# Mutating a nanobody against a tail fiber assembly protein

The target is a tail fiber assembly protein from Enterobacterales.

Target sequence: ELVADAEQKKQSLIDAAMVNISVIQFKLQAGRKLTQEETTRLNVVLDYIDAVTATDTSIAPDVIWPELPEA

Starting nanobody, numbered sequentially along the chain: QVQLVETGGGLVQPGGSLRLSCTASGFAFGFYNMNWVRQAPGKGLEWLSGISGITGTTYYADSVKGRFTISRDNAKNTLYLQMNSLQPDDTAVYFCAKDRRFDPGFSEVLENFIWGQGTQVTVSS

Predicted structure:
């Protein structure tokens, strides 16, 4: 149960982070260039998503989640 | 933890075909450029093919153009390499490789790769 709760939180964090960069993703799919600021933000959010994805939920409830830096 | 697991290698006769698979976990697969690299016995690493995460654009070394096809299925977190018209000098360990960092373009800089453990392909009569 605690592991299942941690897995749900993992997915929620990933989903929220994907929404955070959705406009940037759309611009890239449309072939548009990003600004330096957009590129930096995208990499920060992707590093966060990767860190959340790799987080070990088997140690629930003692899971320490990565934090997404504010823009 | 990034994990890349190659499967589909084996023994095949000259002229034959194989399809390699690489199952990925521990990262947001669909954003990252992915690559296939091989190492023949006693030789260095040879980049073969890559596919962009964002655009899906495919790239091939001249040595494999027309014979190999790279593809990906982002829903299954899986990278593929279809290899046709195999010859004995295609004998090698084949590695799946992830670009370490997101790159909306594409480059085959081997130092920037995270590697799988490889799968053996042997082409012999």
């Amino acid at each position: 149960e605690l592991v299942a709760d941690a897995e749900q939180k993992k997915q929620s964090l990933i989903d929220a982070a994907m929404v955070n960069i959705s406009v940037i993703q759309f611009k890239l799919q449309a072939g548009r260039k990003l600004t330096q600021e957009e590129t930096t933000r995208l990499n920060v959010v992707l590093d966060y998503i990767d860190a959340v994805t790799a987080t070990d939920t088997s140690i629930a409830p003692d899971v320490i989640w990565p934090e997404l830096p504010e823009a | 933890q990034v994990q890349l697991v190659e499967t589909g290698g084996g023994l095949v006769q000259p002229g034959g075909s194989l399809r390699l698979s690489c199952t990925a976990s521990g990262f947001a697969f669909g954003f990252y450029n992915m690559n296939w690299v091989r190492q023949a016995p006693g030789k260095g690493l040879e980049w073969l093919s890559g596919i962009s995460g964002i655009t899906g654009t495919t790239y091939y070394a001249d040595s494999v153009k027309g014979r190999f096809t790279i593809s990906r299925d982002n829903a299954k977190n899986t990278l593929y390499l279809q290899m046709n018209s195999l010859q004995p000098d295609d004998t090698a360990v084949y590695f799946c490789a992830k670009d370490r960092r997101f790159d909306p373009g594409f480059s085959e800089v081997l130092e920037n790769f995270i590697w799988g453990q490889g799968t053996q392909v042997t082409v012999s009569s």

Every structure and change in binding here is predicted, not measured.

## F31Y, I54D and R101L

According to the structural model, F31Y, I54D and R101L together decrease binding. Originally, binder F31 rests against target M18, I21, Q25 and L46, binder I54 meets target L28 and Q29, and binder R101 forms a salt bridge with target D47. The variant cannot be placed reliably, but making hydrophobic contacts more polar while removing a charge pair is plausibly costly.

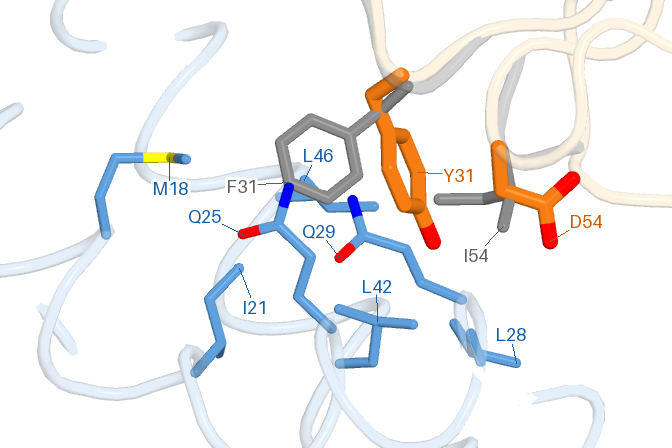
F31Y and I54D overlaid on the earlier pose near target M18, Q25, L28 and L46, with old side chains gray, new ones orange and target residues blue. Only one of the repeated predictions is pictured each time, with dashes for its possible hydrogen bonds; the text goes by what most predictions agree on, which may be fewer bonds.

## F27L and Y32I

With F27L and Y32I in place, predicted binding is weaker than for the starting design. In CDR1, F27 grazes target D50 and T53, while binder Y32 leans on D50 and hydrogen-bonds to it. Isoleucine's side chain cannot make that bond, although the new pose is uncertain and either mutation could be responsible.

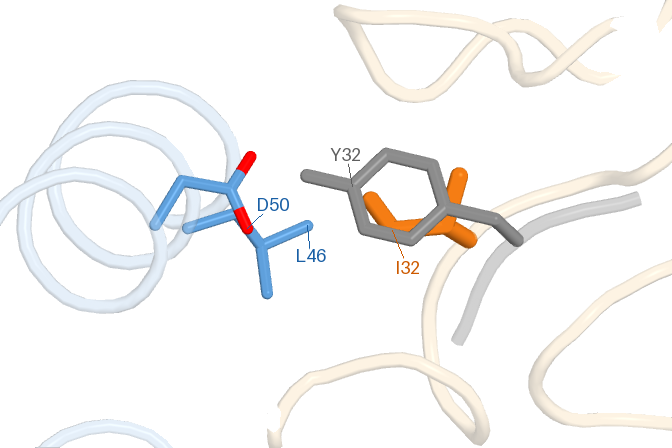
Y32I beside target L46 and D50.

## G30L, G53A and G105E

The binder bearing G30L, G53A and G105E is predicted to perform like the starting design. None of these glycines holds a steady target contact, and of their replacements only L30 brushes the target, at Q25. Elsewhere, contacts gained with target L42, N43 and L46 may offset those lost at D50. The mutations are not kept.

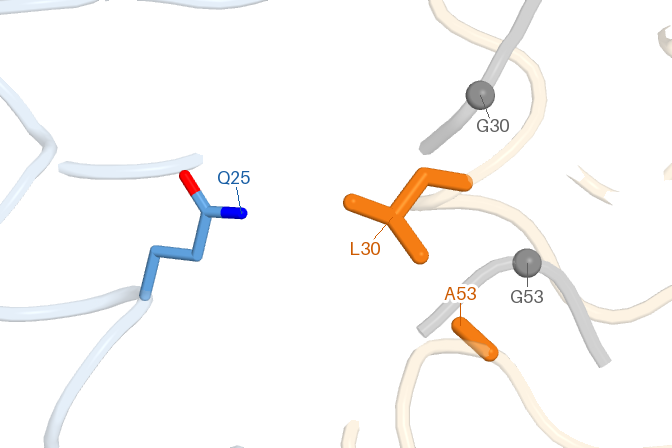
G30L and G53A with target Q25.

## F27L and F102I

For modelled binding, F27L with F102I is detrimental. Binder F27 only skims the target, but F102 in CDR3 sits against target L28, L42 and L46. No dependable pose emerges, though a smaller, branched isoleucine may cover these leucines less well than an aromatic ring.

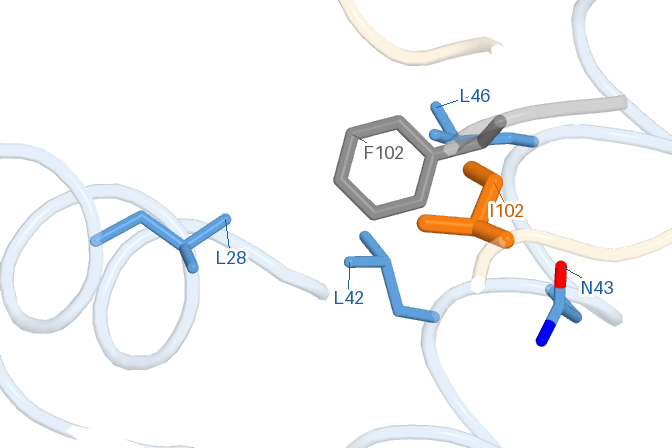
F102I near target L28, L42 and L46.

## A28K and D103T

Compared with the starting design, A28K and D103T are predicted to preserve affinity. Binder position 28 trades a backbone hydrogen bond to target D50 for contact with target M18 and I49, while position 103 makes no lasting contact either way. Binder Y32 also shifts from target D50 to L46. Gains and losses appear to balance, and the starting design stays.

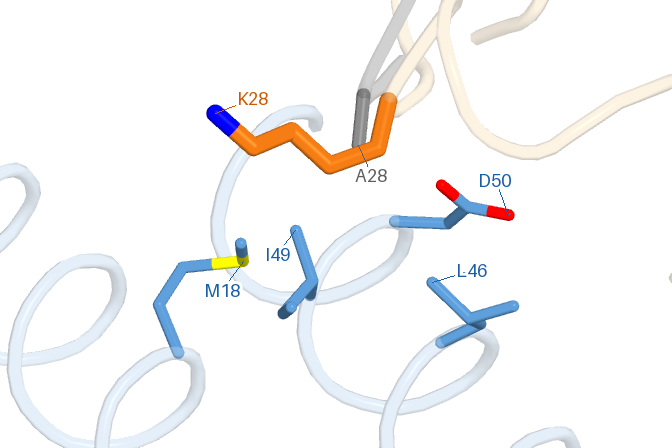
A28K near target M18, L46, I49 and D50.

## F31H, Y32F and F102M

In the model, F31H, Y32F and F102M decrease binding. They alter the binder's rings facing target M18, L28, L42 and L46 and remove the hydroxyl that bonds to target D50. Polar histidine and flexible methionine may suit this greasy surface poorly, but there is no trustworthy pose to check.

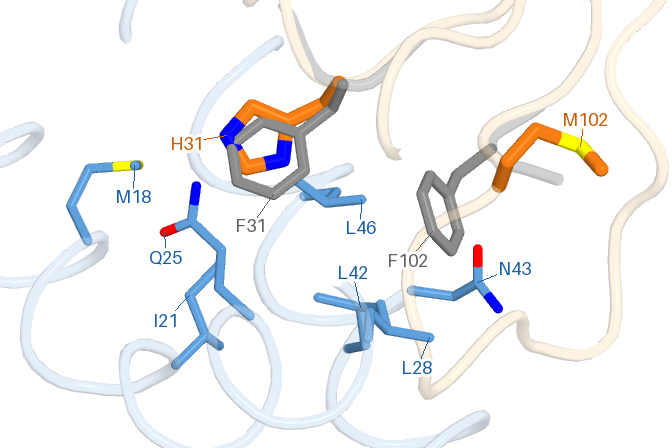
F102M and F31H overlaid on the earlier pose near target M18, L28, L42 and L46.

## A28L and R101S

With A28L and R101S, binding is expected to be weaker than for the starting design. Beforehand, binder A28 makes a backbone hydrogen bond to target D50, and binder R101 pairs with target D47. The new contacts are uncertain, but short, neutral serine cannot replace that salt bridge.

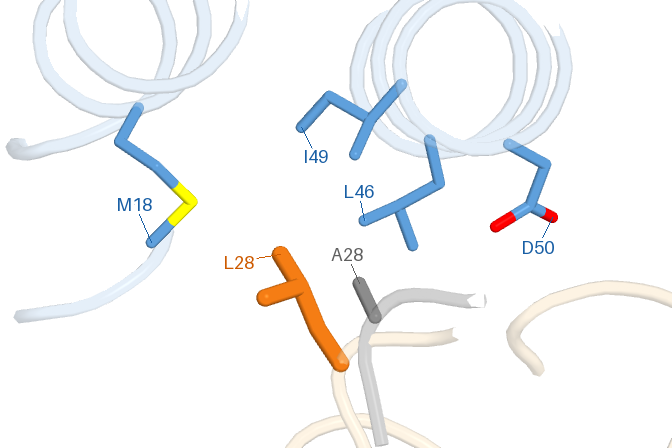
A28L near target M18, L46, I49 and D50.

## A28K, T55I and P104E

The binder bearing A28K, T55I and P104E is predicted to outperform the starting design and becomes the best design so far. Binder K28 gives up the backbone bond to target D50 and lies along target M18, L46 and I49, probably using lysine's long hydrocarbon stem. In CDR2, I55 reaches target Q29, where threonine had no steady contact.

Where binder P104 only grazed target L28, E104 nestles against L28, K33 and L34 and hydrogen-bonds to the L34 backbone. Glutamate suits a loop offering a backbone amide and a nearby lysine. Since A28K was neutral alongside D103T, this new grip is an attractive explanation, though no variant isolates it.

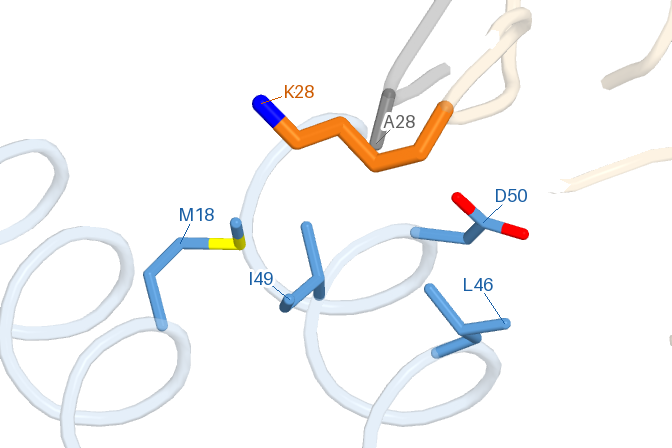
A28K beside target M18, L46, I49 and D50.

## R101Y and F102Y

For predicted binding, R101Y with F102Y is strongly detrimental. In the best design so far, binder R101 engages target N43 and D47, while binder F102 fits among target L28, L34, T39 and L42 and makes a backbone hydrogen bond to N43. The variant's placement is unresolved. Likely costs are the lost charge and a hydroxyl pushed into a mostly nonpolar site.

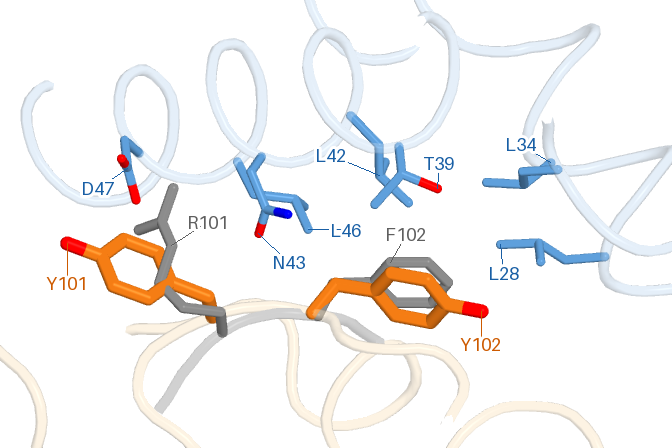
F102Y and R101Y near target L28, L34, L42, N43 and D47.

## I54S, I55W and E104W

Compared with the best design so far, I54S, I55W and E104W are predicted to reduce affinity sharply. The binder's isoleucines had covered target L28 and Q29, and its glutamate had held the target loop at L34. The model settles on no pose, but serine offers less packing surface, and the bulky tryptophans may crowd the interface.

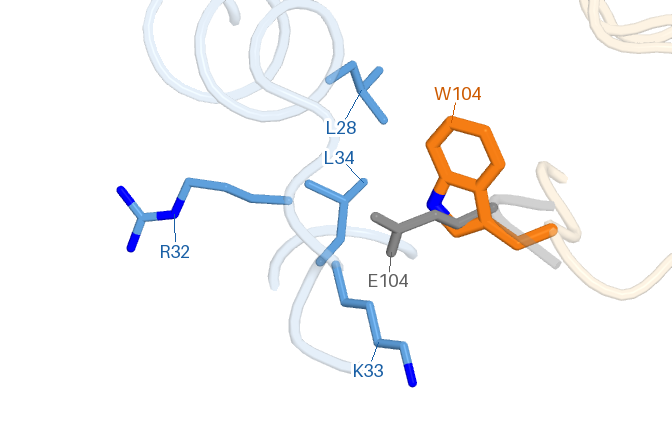
E104W beside target L28, R32, K33 and L34.

## G26K and Y32F

According to the structural model, G26K and Y32F increase binding, and both are carried forward. Binder K26 lightly touches target D50 and T53, where glycine brushed only D50. Binder position 32 contacts target L46 with either ring.

The tyrosine had already lost its bond to target D50 in the best design so far, so shedding the hydroxyl may suit its leucine neighbor. Lysine may add attraction to the acidic D50.

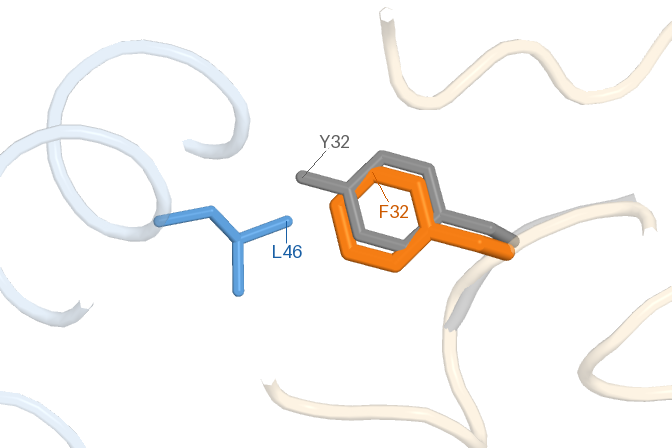
Y32F beside target L46.

## F27Q and E104R

With F27Q and E104R in place, computed binding is far weaker than for the best design so far. Binder F27 had only skimmed target D50, whereas binder E104 bonded to the backbone of target L34. Arginine's side chain cannot accept that hydrogen bond and might repel target R32 and K33, though its position is uncertain.

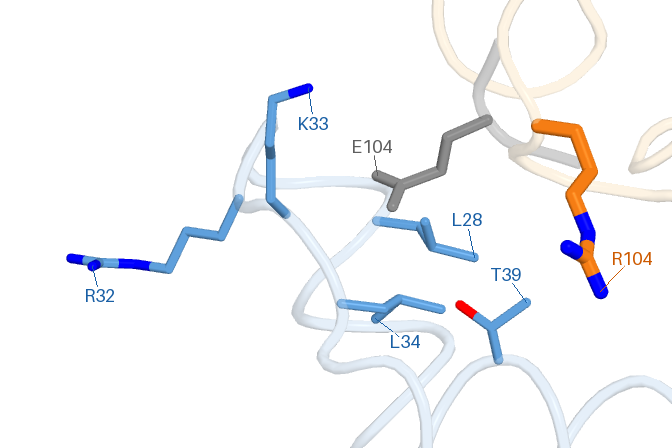
E104R overlaid on the earlier pose near target R32, K33 and L34.

## F32K and F102I

The binder bearing F32K and F102I is predicted to fall far short of the best design so far. It loses the ring against target L46 and the ring among target L28, L34, T39 and L42. No reliable pose remains, plausibly because a charge and a smaller side chain match these leucines poorly.

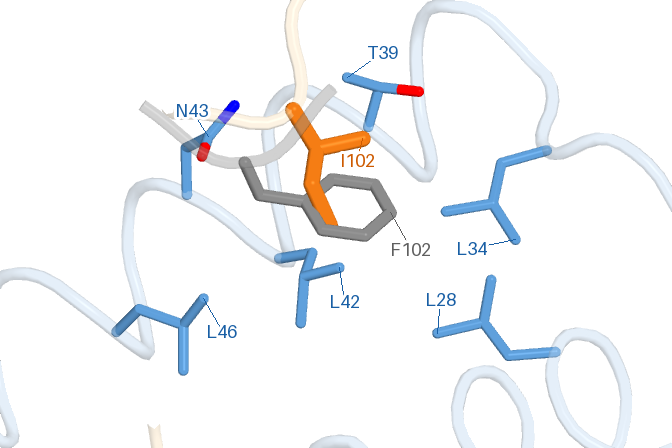
F102I among target L28, L34, T39 and L42.

## D103T and L110F

For modelled binding, D103T with L110F is beneficial, and both join the best design so far. Neither CDR3 position steadily touches the target before or after mutation, so the contacts do not explain the gain.

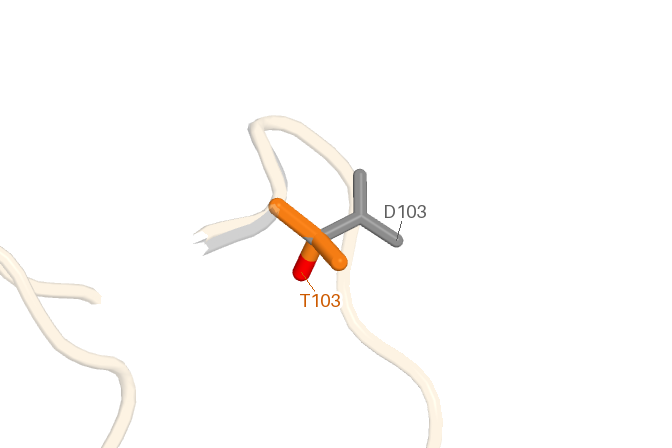
D103T, with no target residue close enough to draw.

## K28Y and R101S

K28Y and R101S are predicted to reduce affinity greatly relative to the best design so far. Binder Y28 keeps contact with target M18 and I49, loses L46 and gains a backbone bond to D50. Binder S101 only just reaches target N43, and the salt bridge to target D47 disappears, which is probably the larger cost.

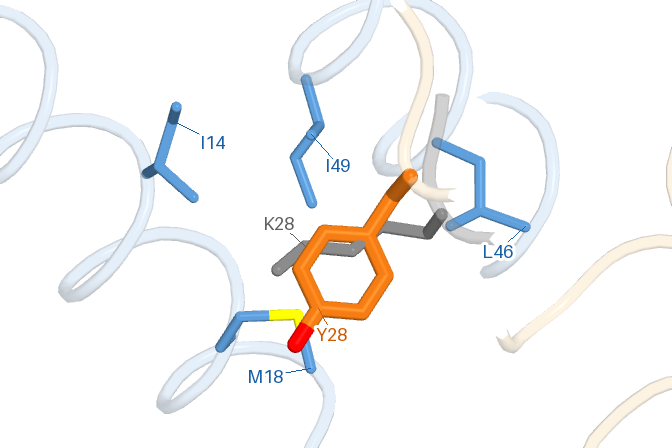
K28Y near target I14, M18, L46 and I49.

## K28A and R101Y

In the model, K28A and R101Y decrease binding substantially. Binder A28 loses target M18 and I49 and merely grazes L46. Binder Y101 brushes target N43 without pairing with D47. Both lost packing and lost charge may contribute.

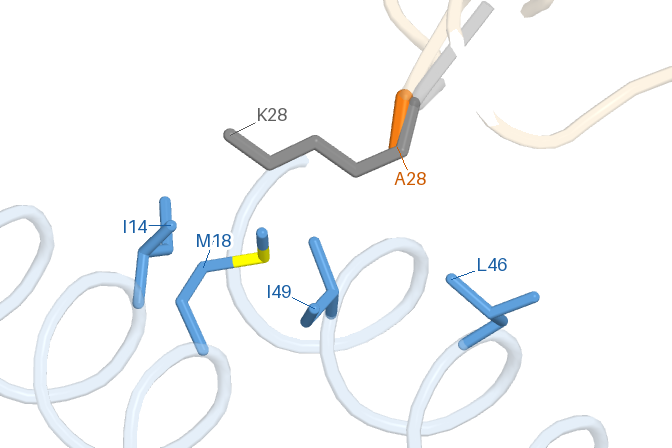
K28A near target I14, M18, L46 and I49.

## F27I, I54L and F102L

With F27I, I54L and F102L, expected binding is much weaker than for the best design so far. Binder F27 had lain lightly against target D50, with binder I54 and F102 both meeting target L28. All the replacements are hydrophobic, yet the variant cannot be placed with confidence, suggesting that shape matters too.

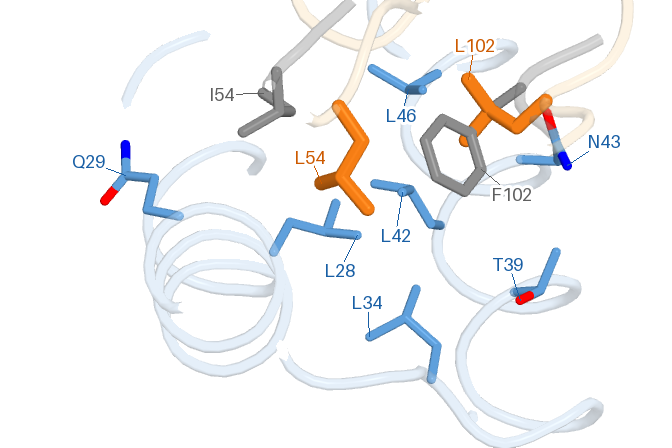
F102L and I54L overlaid on the earlier pose near target L28, Q29, L34 and L42.

## K26G and F32Y

The binder bearing K26G and F32Y is predicted to underperform the best design so far. Binder position 26 loses its light touch on target T53, position 32 stays against target L46, and binder F31 loses contact with target L28. This reversal supports the earlier gain from the pair without separating their effects.

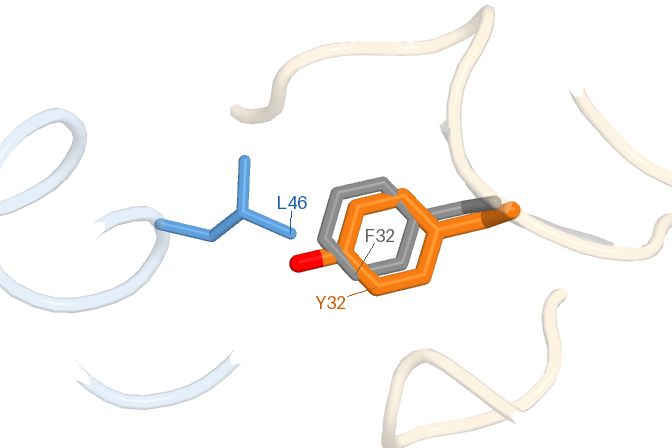
F32Y beside target L46.

## The resulting design

The overall best design carries G26K, A28K, Y32F, T55I, D103T, P104E and L110F. It is predicted to bind far better than the start, with a confidently modelled interface.

Final sequence: QVQLVETGGGLVQPGGSLRLSCTASKFKFGFFNMNWVRQAPGKGLEWLSGISGIIGTTYYADSVKGRFTISRDNAKNTLYLQMNSLQPDDTAVYFCAKDRRFTEGFSEVFENFIWGQGTQVTVSS

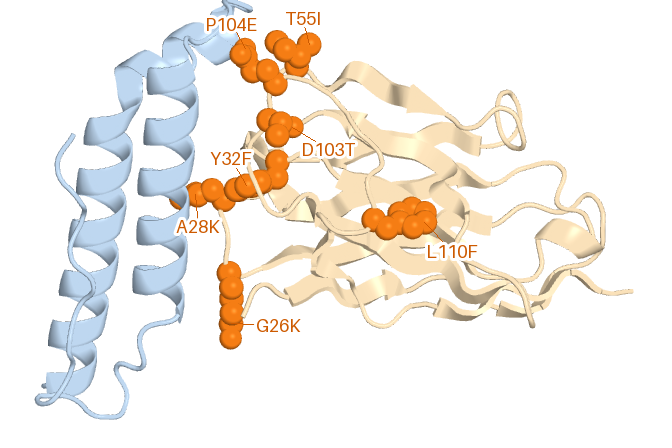
The final complex, with the target pale blue, the binder pale orange and side chains that differ from the start as orange spheres.

## What this target wants

The predictions favor hydrophobic cover for the target's helical surface around M18, L28, L42 and L46. The binder supplies it with phenylalanines at 31, 32 and 102, isoleucine at 54 and a long lysine at 28. They also favor polar anchors: binder R101 pairing with target D47, and binder E104 bonding to the backbone of target L34. Binder K26 with F32, and T103 with F110, are favored as pairs.

The changes to avoid are removing the binder's positive charge at 101, placing arginine or tryptophan at 104, and replacing F102, even with another hydrophobic residue. Every variant with such a change has weaker predicted binding, although each also carries other mutations, so these preferences remain inferences.